The target is an anti-sigma factor antagonist from Flavobacteriales.

Target sequence: MSIEYTKQIENDIAVIKLVGKIIENQDGDGLLDEVDECTANGTNNFILNLKRLDYINSSGLNTFISILTKSRNAGGDTILCGINEKVSKLFLITKLNTLFTIVDNEQDAQNIFSKKLNI

Starting nanobody, numbered sequentially like the target: QVQLVESGGGSVQAGGSLRLSCAASGTTFSIKQFGWFRQAPGKEREGVAALLVESGYTYYADSVKGRFTVSLDNAKNTVYLQMNSLKPEDTALYYCAASVNGIWIGVRYGNLDYWGQGTQVTVSA

Predicted starting complex, target first:
């Protein structure tokens, strides 16, 4: 099974919306291939919108870490938004919040990227 | 090991201005983000403004955008909140907060590492 997502390019940022639950037997290879294609085409900044993500396991967290690494290696960054209470507690317990920039919504993430680009 | 001390709260009439200060001490070079939050009686605490130290980026809640300005004096390790055109609904206990471990902008489910005791702002009609 593959992780369920949609992708849209907005303002030269790849907006990836995750849906449902990331549990055992769901792999991120398709999503990671999509990220590689984005960076190969010059889109290096990513927003992961987790608003419709109800649950995530360690494999899914590793996929998010891989996306972060790929975006930063390409000179960009990855911002998370829309995290719910359950997922936020998991991030705090695992200390993943120390790796990511987390904001409330896509507009906040877009604003952060816009400010960085206009420096 | 960061300590935050707010000052500058008080009472003002609607349309007035106040400037809040938040002095940071301890391992202040590790601070990545400052935030201003507020809590009115009987309401949940909400984020008001944030400042990212490295880039200088600032964020404002929609309810205060255009009226409040956050700034940082690195030499004094002091973050400010300039509050203009104050309204009675701005009445709240205002908190300074800081993060050393990550960036978490916005108010829901976020957890910053250090918090001040708060300073009261009261805006009369």
């Amino acid at each position: 099974m593959s992780i369920e997502y949609t992708k849209q390019i907005e303002n030269d940022i790849a907006v990836i919306k995750l849906v449902g639950k990331i549990i055992e037997n769901q792999d991120g290879d398709g999503l990671l291939d999509e990220v590689d294609e984005c960076t190969a085409n010059g889109t290096n900044n990513f927003i992961l919108n987790l608003k419709r993500l109800d649950y995530i396991n360690s494999s899914g967290l590793n996929t998010f870490i891989s996306i972060l690494t790929k975006s930063r290696n390409a000179g960009g960054d990855t911002i998370l938004c829309g995290i719910n209470e359950k997922v936020s507690k998991l991030f705090l317990i695992t200390k993943l919040n120390t790796l990511f920039t987390i904001v409330d919504n896509e507009q906040d993430a877009q604003n952060i990227f816009s400010k960085k680009l206009n420096i | 090991q960061v300590q935050l001390v707010e000052s500058g709260g008080g009472s003002v009439q609607a349309g007035g201005s106040l400037r809040l200060s938040c002095a940071a001490s301890g391992t202040t070079f590790s601070i990545k983000q400052f935030g201003w939050f507020r809590q009115a009686p009987g309401k949940e605490r909400e984020g008001v403004a944030a400042l990212l130290v490295e880039s200088g980026y600032t964020y404002y809640a929609d309810s205060v955008k255009g009226r409040f300005t956050v700034s940082l004096d690195n030499a004094k390790n002091t973050v400010y909140l300039q509050m203009n055109s104050l309204k009675p609904e701005d009445t709240a206990l205002y908190y300074c907060a800081a993060s050393v471990n990550g960036i978490w902008i916005g108010v829901r489910y976020g957890n910053l590492d250090y918090w001040g005791q708060g300073t009261q702002v009261t805006v009369s009609a």

All structures here are computed, not measured, as is every verdict on whether an edit strengthens, weakens or maintains binding.

Q: The binder's CDR3 meets the target's Thr98 through Asn101, its Ser88, Leu92, Asn97 and Ile102 through Trp104, and its Ile102 and Val103 through Ile105. What do N101R, W104Y and I105V do?

A: Predicted affinity is lower, so the starting design remains the current lead. No reliable pose emerges to show which edit is responsible.

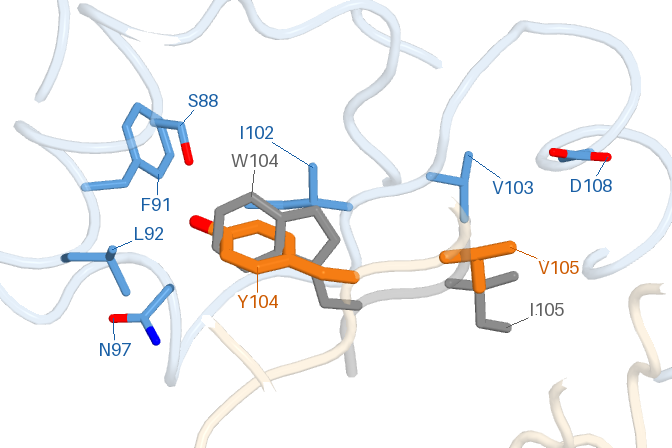
W104Y and I105V near the target's Leu92, Ile102 and Val103, with old side chains gray, new ones orange and target residues blue. The close-ups each come from a single predicted structure, whose polar contacts are dashed; the description keeps to bonds found in a majority of the models.

Q: What about K32S, Y59I and V107K? The binder's Lys32 (CDR1) has no steady contact, while Tyr59 (CDR2) and Val107 (CDR3) graze the target's Asp108 and Asp104, respectively.

A: This candidate comes out behind in the prediction. Its placement is uncertain, so contacts cannot explain why.

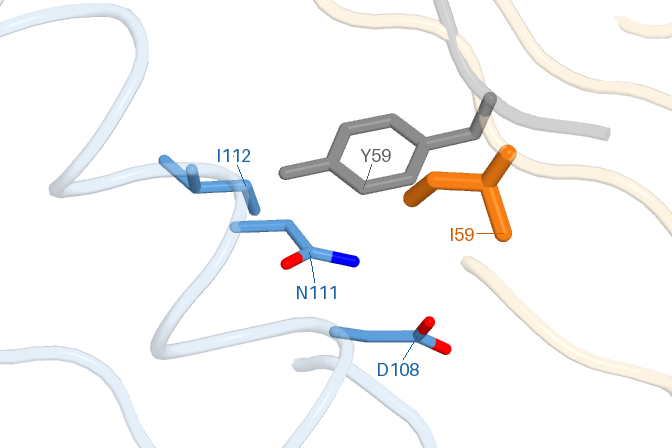
Y59I beside the target's Asp108, Asn111 and Ile112.

Q: The binder's Ser55, in CDR2, just reaches the target's Ile119, and Trp104 covers the target's Leu92 patch. What if S55I accompanies W104Y?

A: The pair outperforms in silico and becomes the current lead. Ile55 lies against the target's Lys115, Lys116 and Ile119, while Tyr104 hydrogen-bonds to the target's Asn97 and keeps touching Ile102. Lysine stems are nonpolar and plausibly suit isoleucine, though either edit could supply the gain.

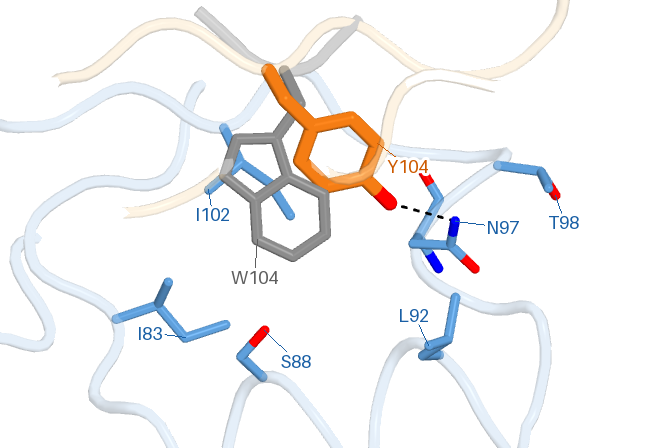
W104Y among the target's Ser88, Leu92, Asn97 and Ile102.

Q: In the binder, Asn101 rests on the target's Thr98, Val107's backbone now hydrogen-bonds to the target's Asp104, and Gly110 has no steady partner. How do N101G, V107S and G110E fare?

A: Predicted affinity is higher, and all three are kept. Gly101 and Ser107 only brush those partners, and Glu110 finds none. The binder's Tyr109 gains a hydrogen bond to the target's Val103 backbone, while Tyr59 loses its packing on the target's Asp108. The benefit may come indirectly, through loop shape.

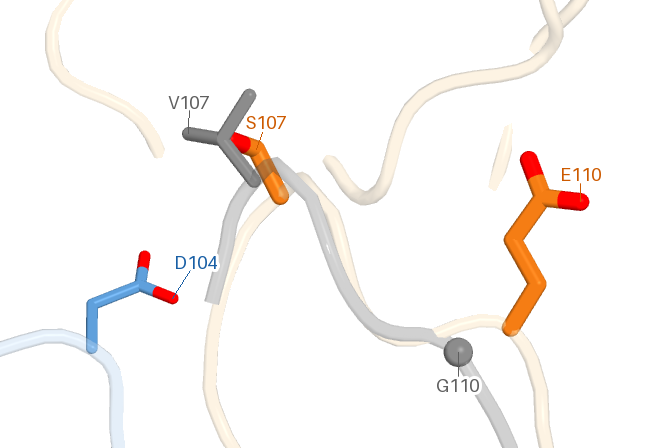
V107S and G110E, with the target's Asp104.

Q: The binder's Tyr109 lies against the target's Ile83, Ile102, Val103 and Asp104, whereas its Leu112 makes no lasting contact. What follows from Y109G with L112Y?

A: The candidate underperforms in silico. Neither new residue holds the target, and the binder's Tyr104 trades the target's Asn97 for Asp104. New hydrogen bonds form, but probably cannot repay the missing ring.

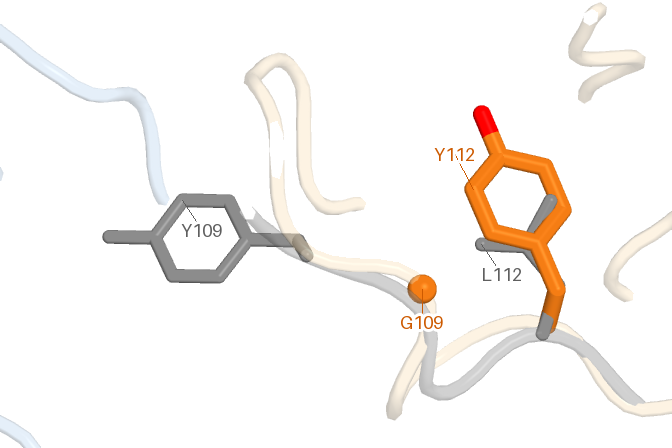
Y109G and L112Y, with the old binder laid onto the new pose.

Q: In CDR2, Ile55 meets the target's Lys115, Lys116 and Ile119, and Tyr57 meets the target's Asn111, Ile112 and Lys115. What happens with I55F and Y57F?

A: Predicted affinity is far lower, with no dependable pose. Added bulk at 55 or the missing hydroxyl at 57 could be responsible.

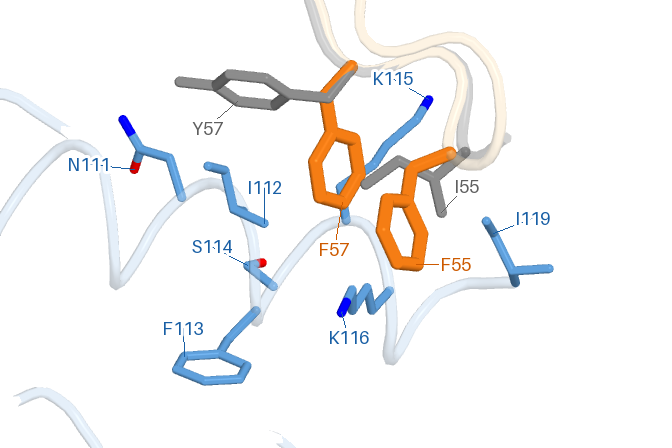
I55F and Y57F, laid onto the earlier pose, near the target's Ile112, Lys115, Lys116 and Ile119.

Q: Suppose Y57F, at that same target helix, comes with S30D, at a CDR1 serine lacking steady contacts?

A: It falls far behind in the prediction, again without a reliable pose. The shared edit suggests that Tyr57's hydroxyl matters, although Y57F is never tried alone.

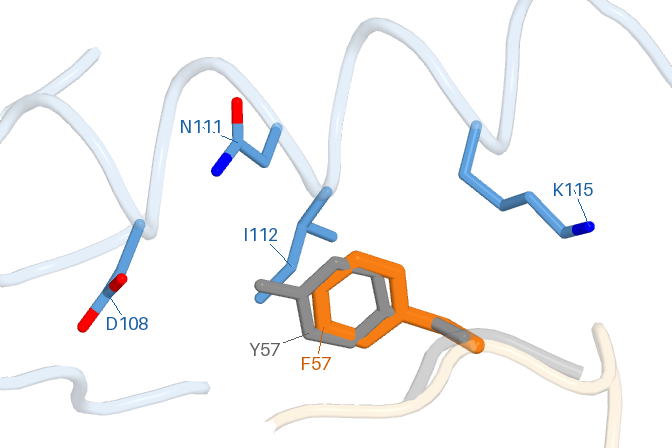
Y57F, laid onto the earlier pose, beside the target's Asn111, Ile112 and Lys115.

Q: The binder's Gln33, in CDR1, has no steady contact, and its Asn111, in CDR3, touches the target's Leu92. What do Q33V and N111W bring?

A: Predicted affinity is far higher, making this the current lead. Val33 stays off the target, but Trp111 spreads across the target's Ile83, Ser88, Phe91, Leu92, Asn97 and Ile102. The binder's Tyr104 leaves Asn97 for the target's Val103 and Asp104, hydrogen-bonding to the latter. Burying a largely hydrophobic patch under a broad ring is the likely reason, though Val33 may contribute.

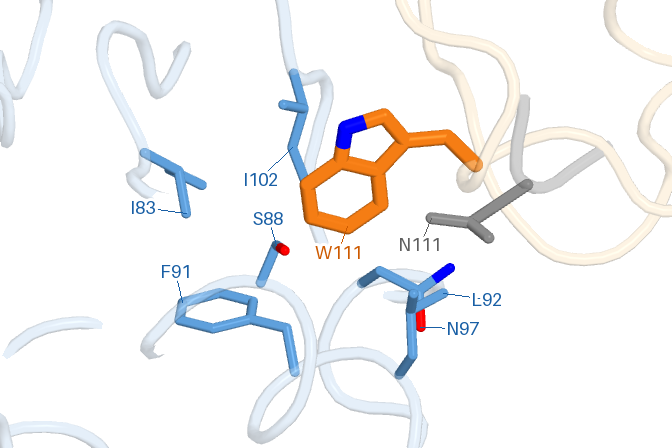
N111W among the target's Ile83, Phe91, Leu92 and Ile102.

Q: What comes of I55V and Y104N, where Ile55 meets the target's Lys115, Lys116 and Ile119, and Tyr104 its Ile102, Val103 and Asp104?

A: The candidate underperforms badly in silico and has no trustworthy pose. Both side chains shrink, so lost packing is a reasonable guess.

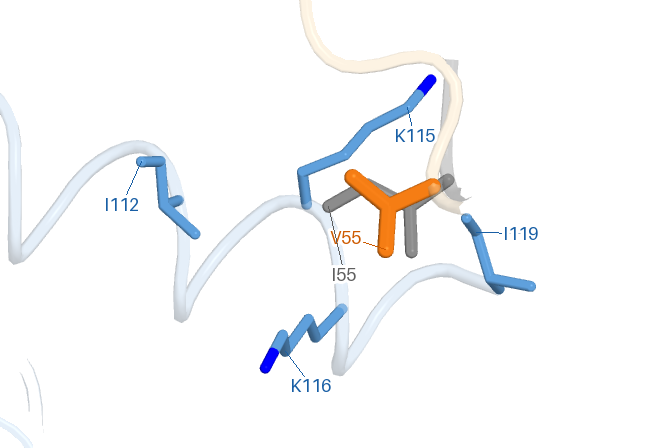
I55V, laid onto the earlier pose, near the target's Lys115, Lys116 and Ile119.

Q: The binder's Ile105 pairs backbones with the target's Ile102 and touches the target's Ile112, while CDR1's Lys32 and Phe34 lack steady contacts. How do K32N, F34Y and I105V fare?

A: They come out far behind in the prediction. Val105 keeps the backbone bond but loses Ile112, and the CDR1 residues remain unengaged. That seems too small a change to explain the drop.

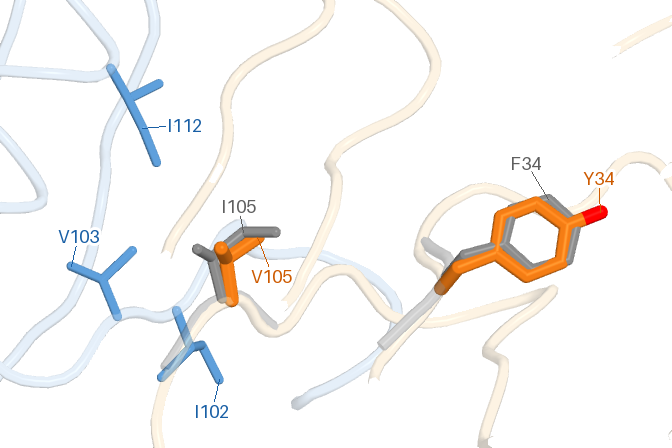
I105V and F34Y, with the target's Ile102, Val103 and Ile112.

Q: The binder's Tyr104 and Ser107 both hydrogen-bond to the target's Asp104, and its Glu110 now touches the target's Leu92. What about Y104V, S107N and E110M?

A: Predicted affinity is much lower. Val104 merely grazes the target's Ile102, Asn107 hardly reaches Asp104, and Met110 has no steady partner. The binder's Trp111 also loses the target's Phe91. Removing two hydroxyls suited to a carboxylate plausibly contributes.

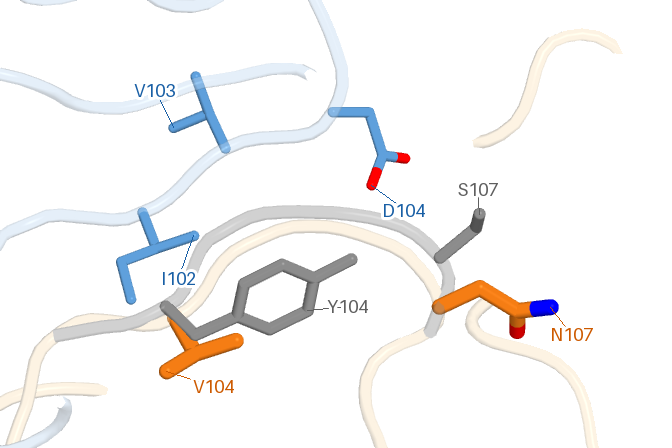
Y104V and S107N near the target's Ile102, Val103 and Asp104.

Q: Neither Phe34 nor Leu112 of the binder steadily touches the target. What do F34Y and L112Y do together?

A: Predicted affinity is about unchanged, and the current lead stays. Neither tyrosine engages the target. The binder's Ile105 loses the target's Ile112 at no evident cost.

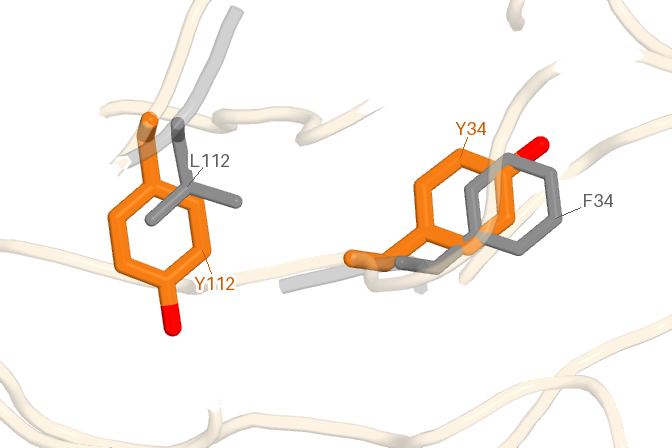
F34Y and L112Y, with no target residue close enough to draw.

Q: And L112Y with K32N, another binder position without a steady contact?

A: This candidate comes out level in the prediction and is not kept. Neither residue engages, and Ile105 again loses the target's Ile112. With both CDR1 edits tolerated separately, I105V becomes the main suspect in their earlier combination, though that lost contact alone cannot be the reason.

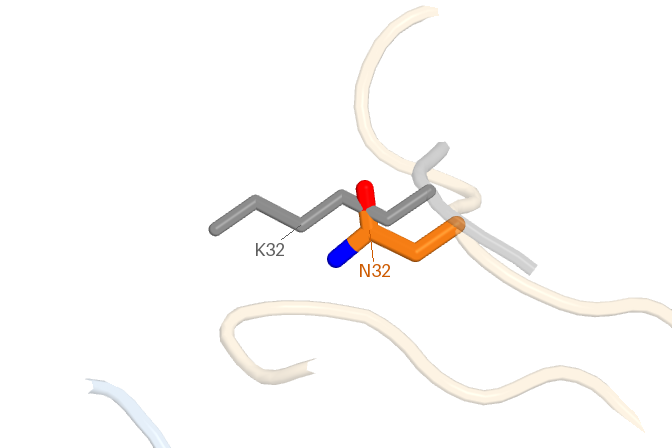
K32N, with no target residue close enough to draw.

Q: The binder's Gly101 and Gly106 skim the target's Thr98 and Asp104, respectively, and Glu110 touches the target's Leu92. What follows from G101T, G106K and E110I?

A: Predicted affinity is far lower, and the pose is unresolved. Glycine permits backbone shapes that other residues resist, so CDR3 may be distorted.

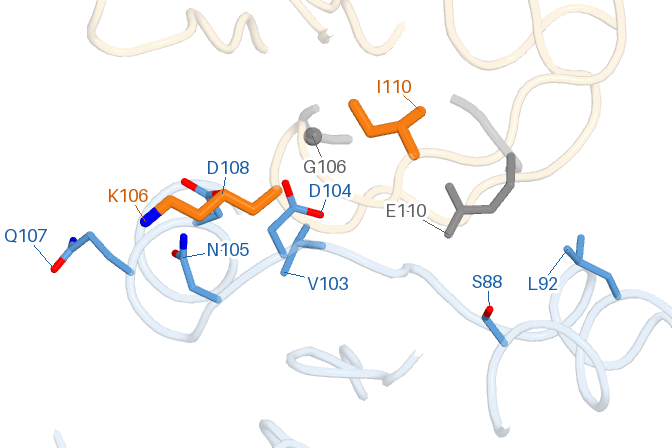
G106K and E110I, laid onto the earlier pose, near the target's Ser88, Leu92 and Asp104.

Q: The binder's Tyr104 holds the target's Asp104, and its Trp111 covers the target's Leu92 patch. What if Y104W and W111N restore the original residues?

A: The candidate underperforms heavily in silico. Trp104 returns to the target's Ser88, Leu92, Asn97 and Ile102, while the binder's Asn111 touches only Leu92. Tryptophan apparently serves better from 111, where it also reaches the target's Ile83 and Phe91 and leaves 104 free for Asp104.

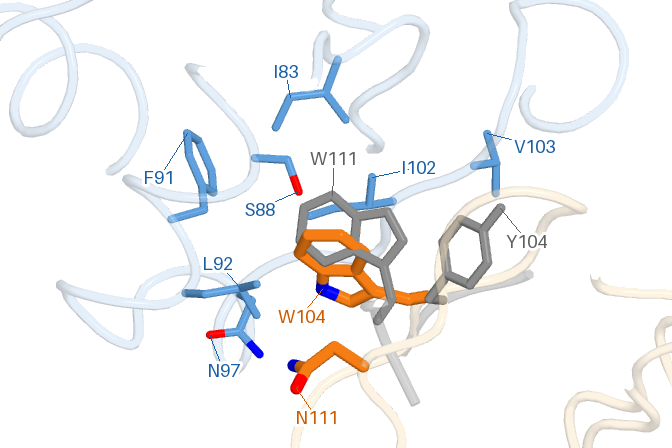
Y104W and W111N among the target's Ile83, Phe91, Leu92 and Ile102.

Q: The binder's Tyr59 rests on the target's Asp108, and its Ile103 touches the target's Thr101 while pairing backbones with Ile102. What do Y59D and I103H do?

A: They finish far behind in the prediction. Asp59 puts a negative charge beside Asp108, and His103 keeps Thr101 but loses the backbone bond. Repulsion and weakened strand pairing could both contribute.

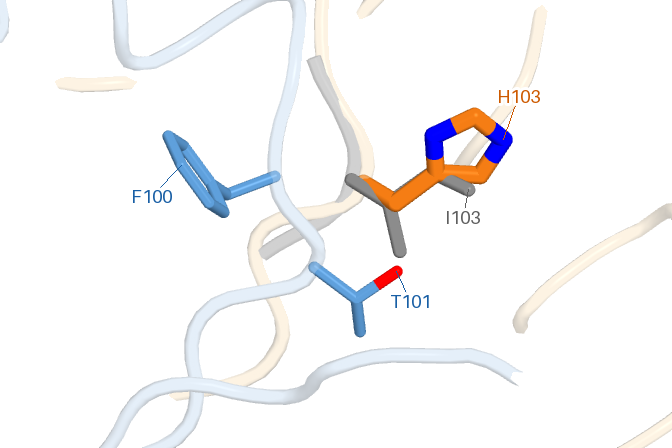
I103H beside the target's Phe100 and Thr101.

Q: What about I105V, E110P and W111F, where Ile105 meets the target's Ile102 and Ile112, Glu110 its Leu92, and Trp111 the whole surrounding patch?

A: Predicted affinity is lower. Val105 loses Ile112, Pro110 has no steady contact, and Phe111 stays on the patch but misses the target's Ile83 and Phe91. New backbone bonds to the target's Asn97, Thr98 and Phe100 may soften the loss of packing.

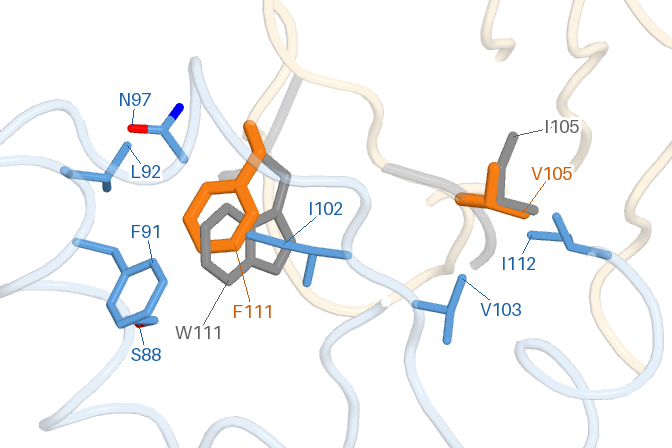
W111F and I105V near the target's Phe91, Leu92, Ile102 and Ile112.

The best design overall carries Q33V, S55I, N101G, W104Y, V107S, G110E and N111W. Its modelled interface is confident, and its predicted affinity is far higher than the starting design's.

Final sequence: QVQLVESGGGSVQAGGSLRLSCAASGTTFSIKVFGWFRQAPGKEREGVAALLVEIGYTYYADSVKGRFTVSLDNAKNTVYLQMNSLKPEDTALYYCAASVGGIYIGSRYEWLDYWGQGTQVTVSA

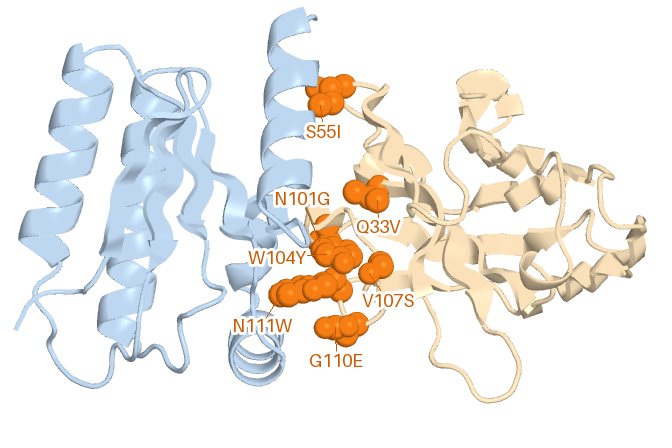
The final complex, with the target pale blue, the binder pale orange and side chains differing from the start as orange spheres.

What does this target want? The predictions favor a broad aromatic, tryptophan at binder position 111, over the target's Ile83, Phe91, Leu92 and Ile102. They favor isoleucines at binder positions 103 and 105, pairing backbones with the target's strand at Ile102, and hydroxyls from the binder's Tyr104 and Ser107 facing the target's Asp104. In CDR2 they favor Ile55 against the target's Lys115, Lys116 and Ile119, with Tyr57 and Tyr59 along the same helix.

They disfavor an acid near the target's Asp108, smaller side chains at binder positions 104, 105 and 111, phenylalanine at 57, and replacing CDR3's Gly101 and Gly106. Because the edits come in groups, each of these preferences remains an inference.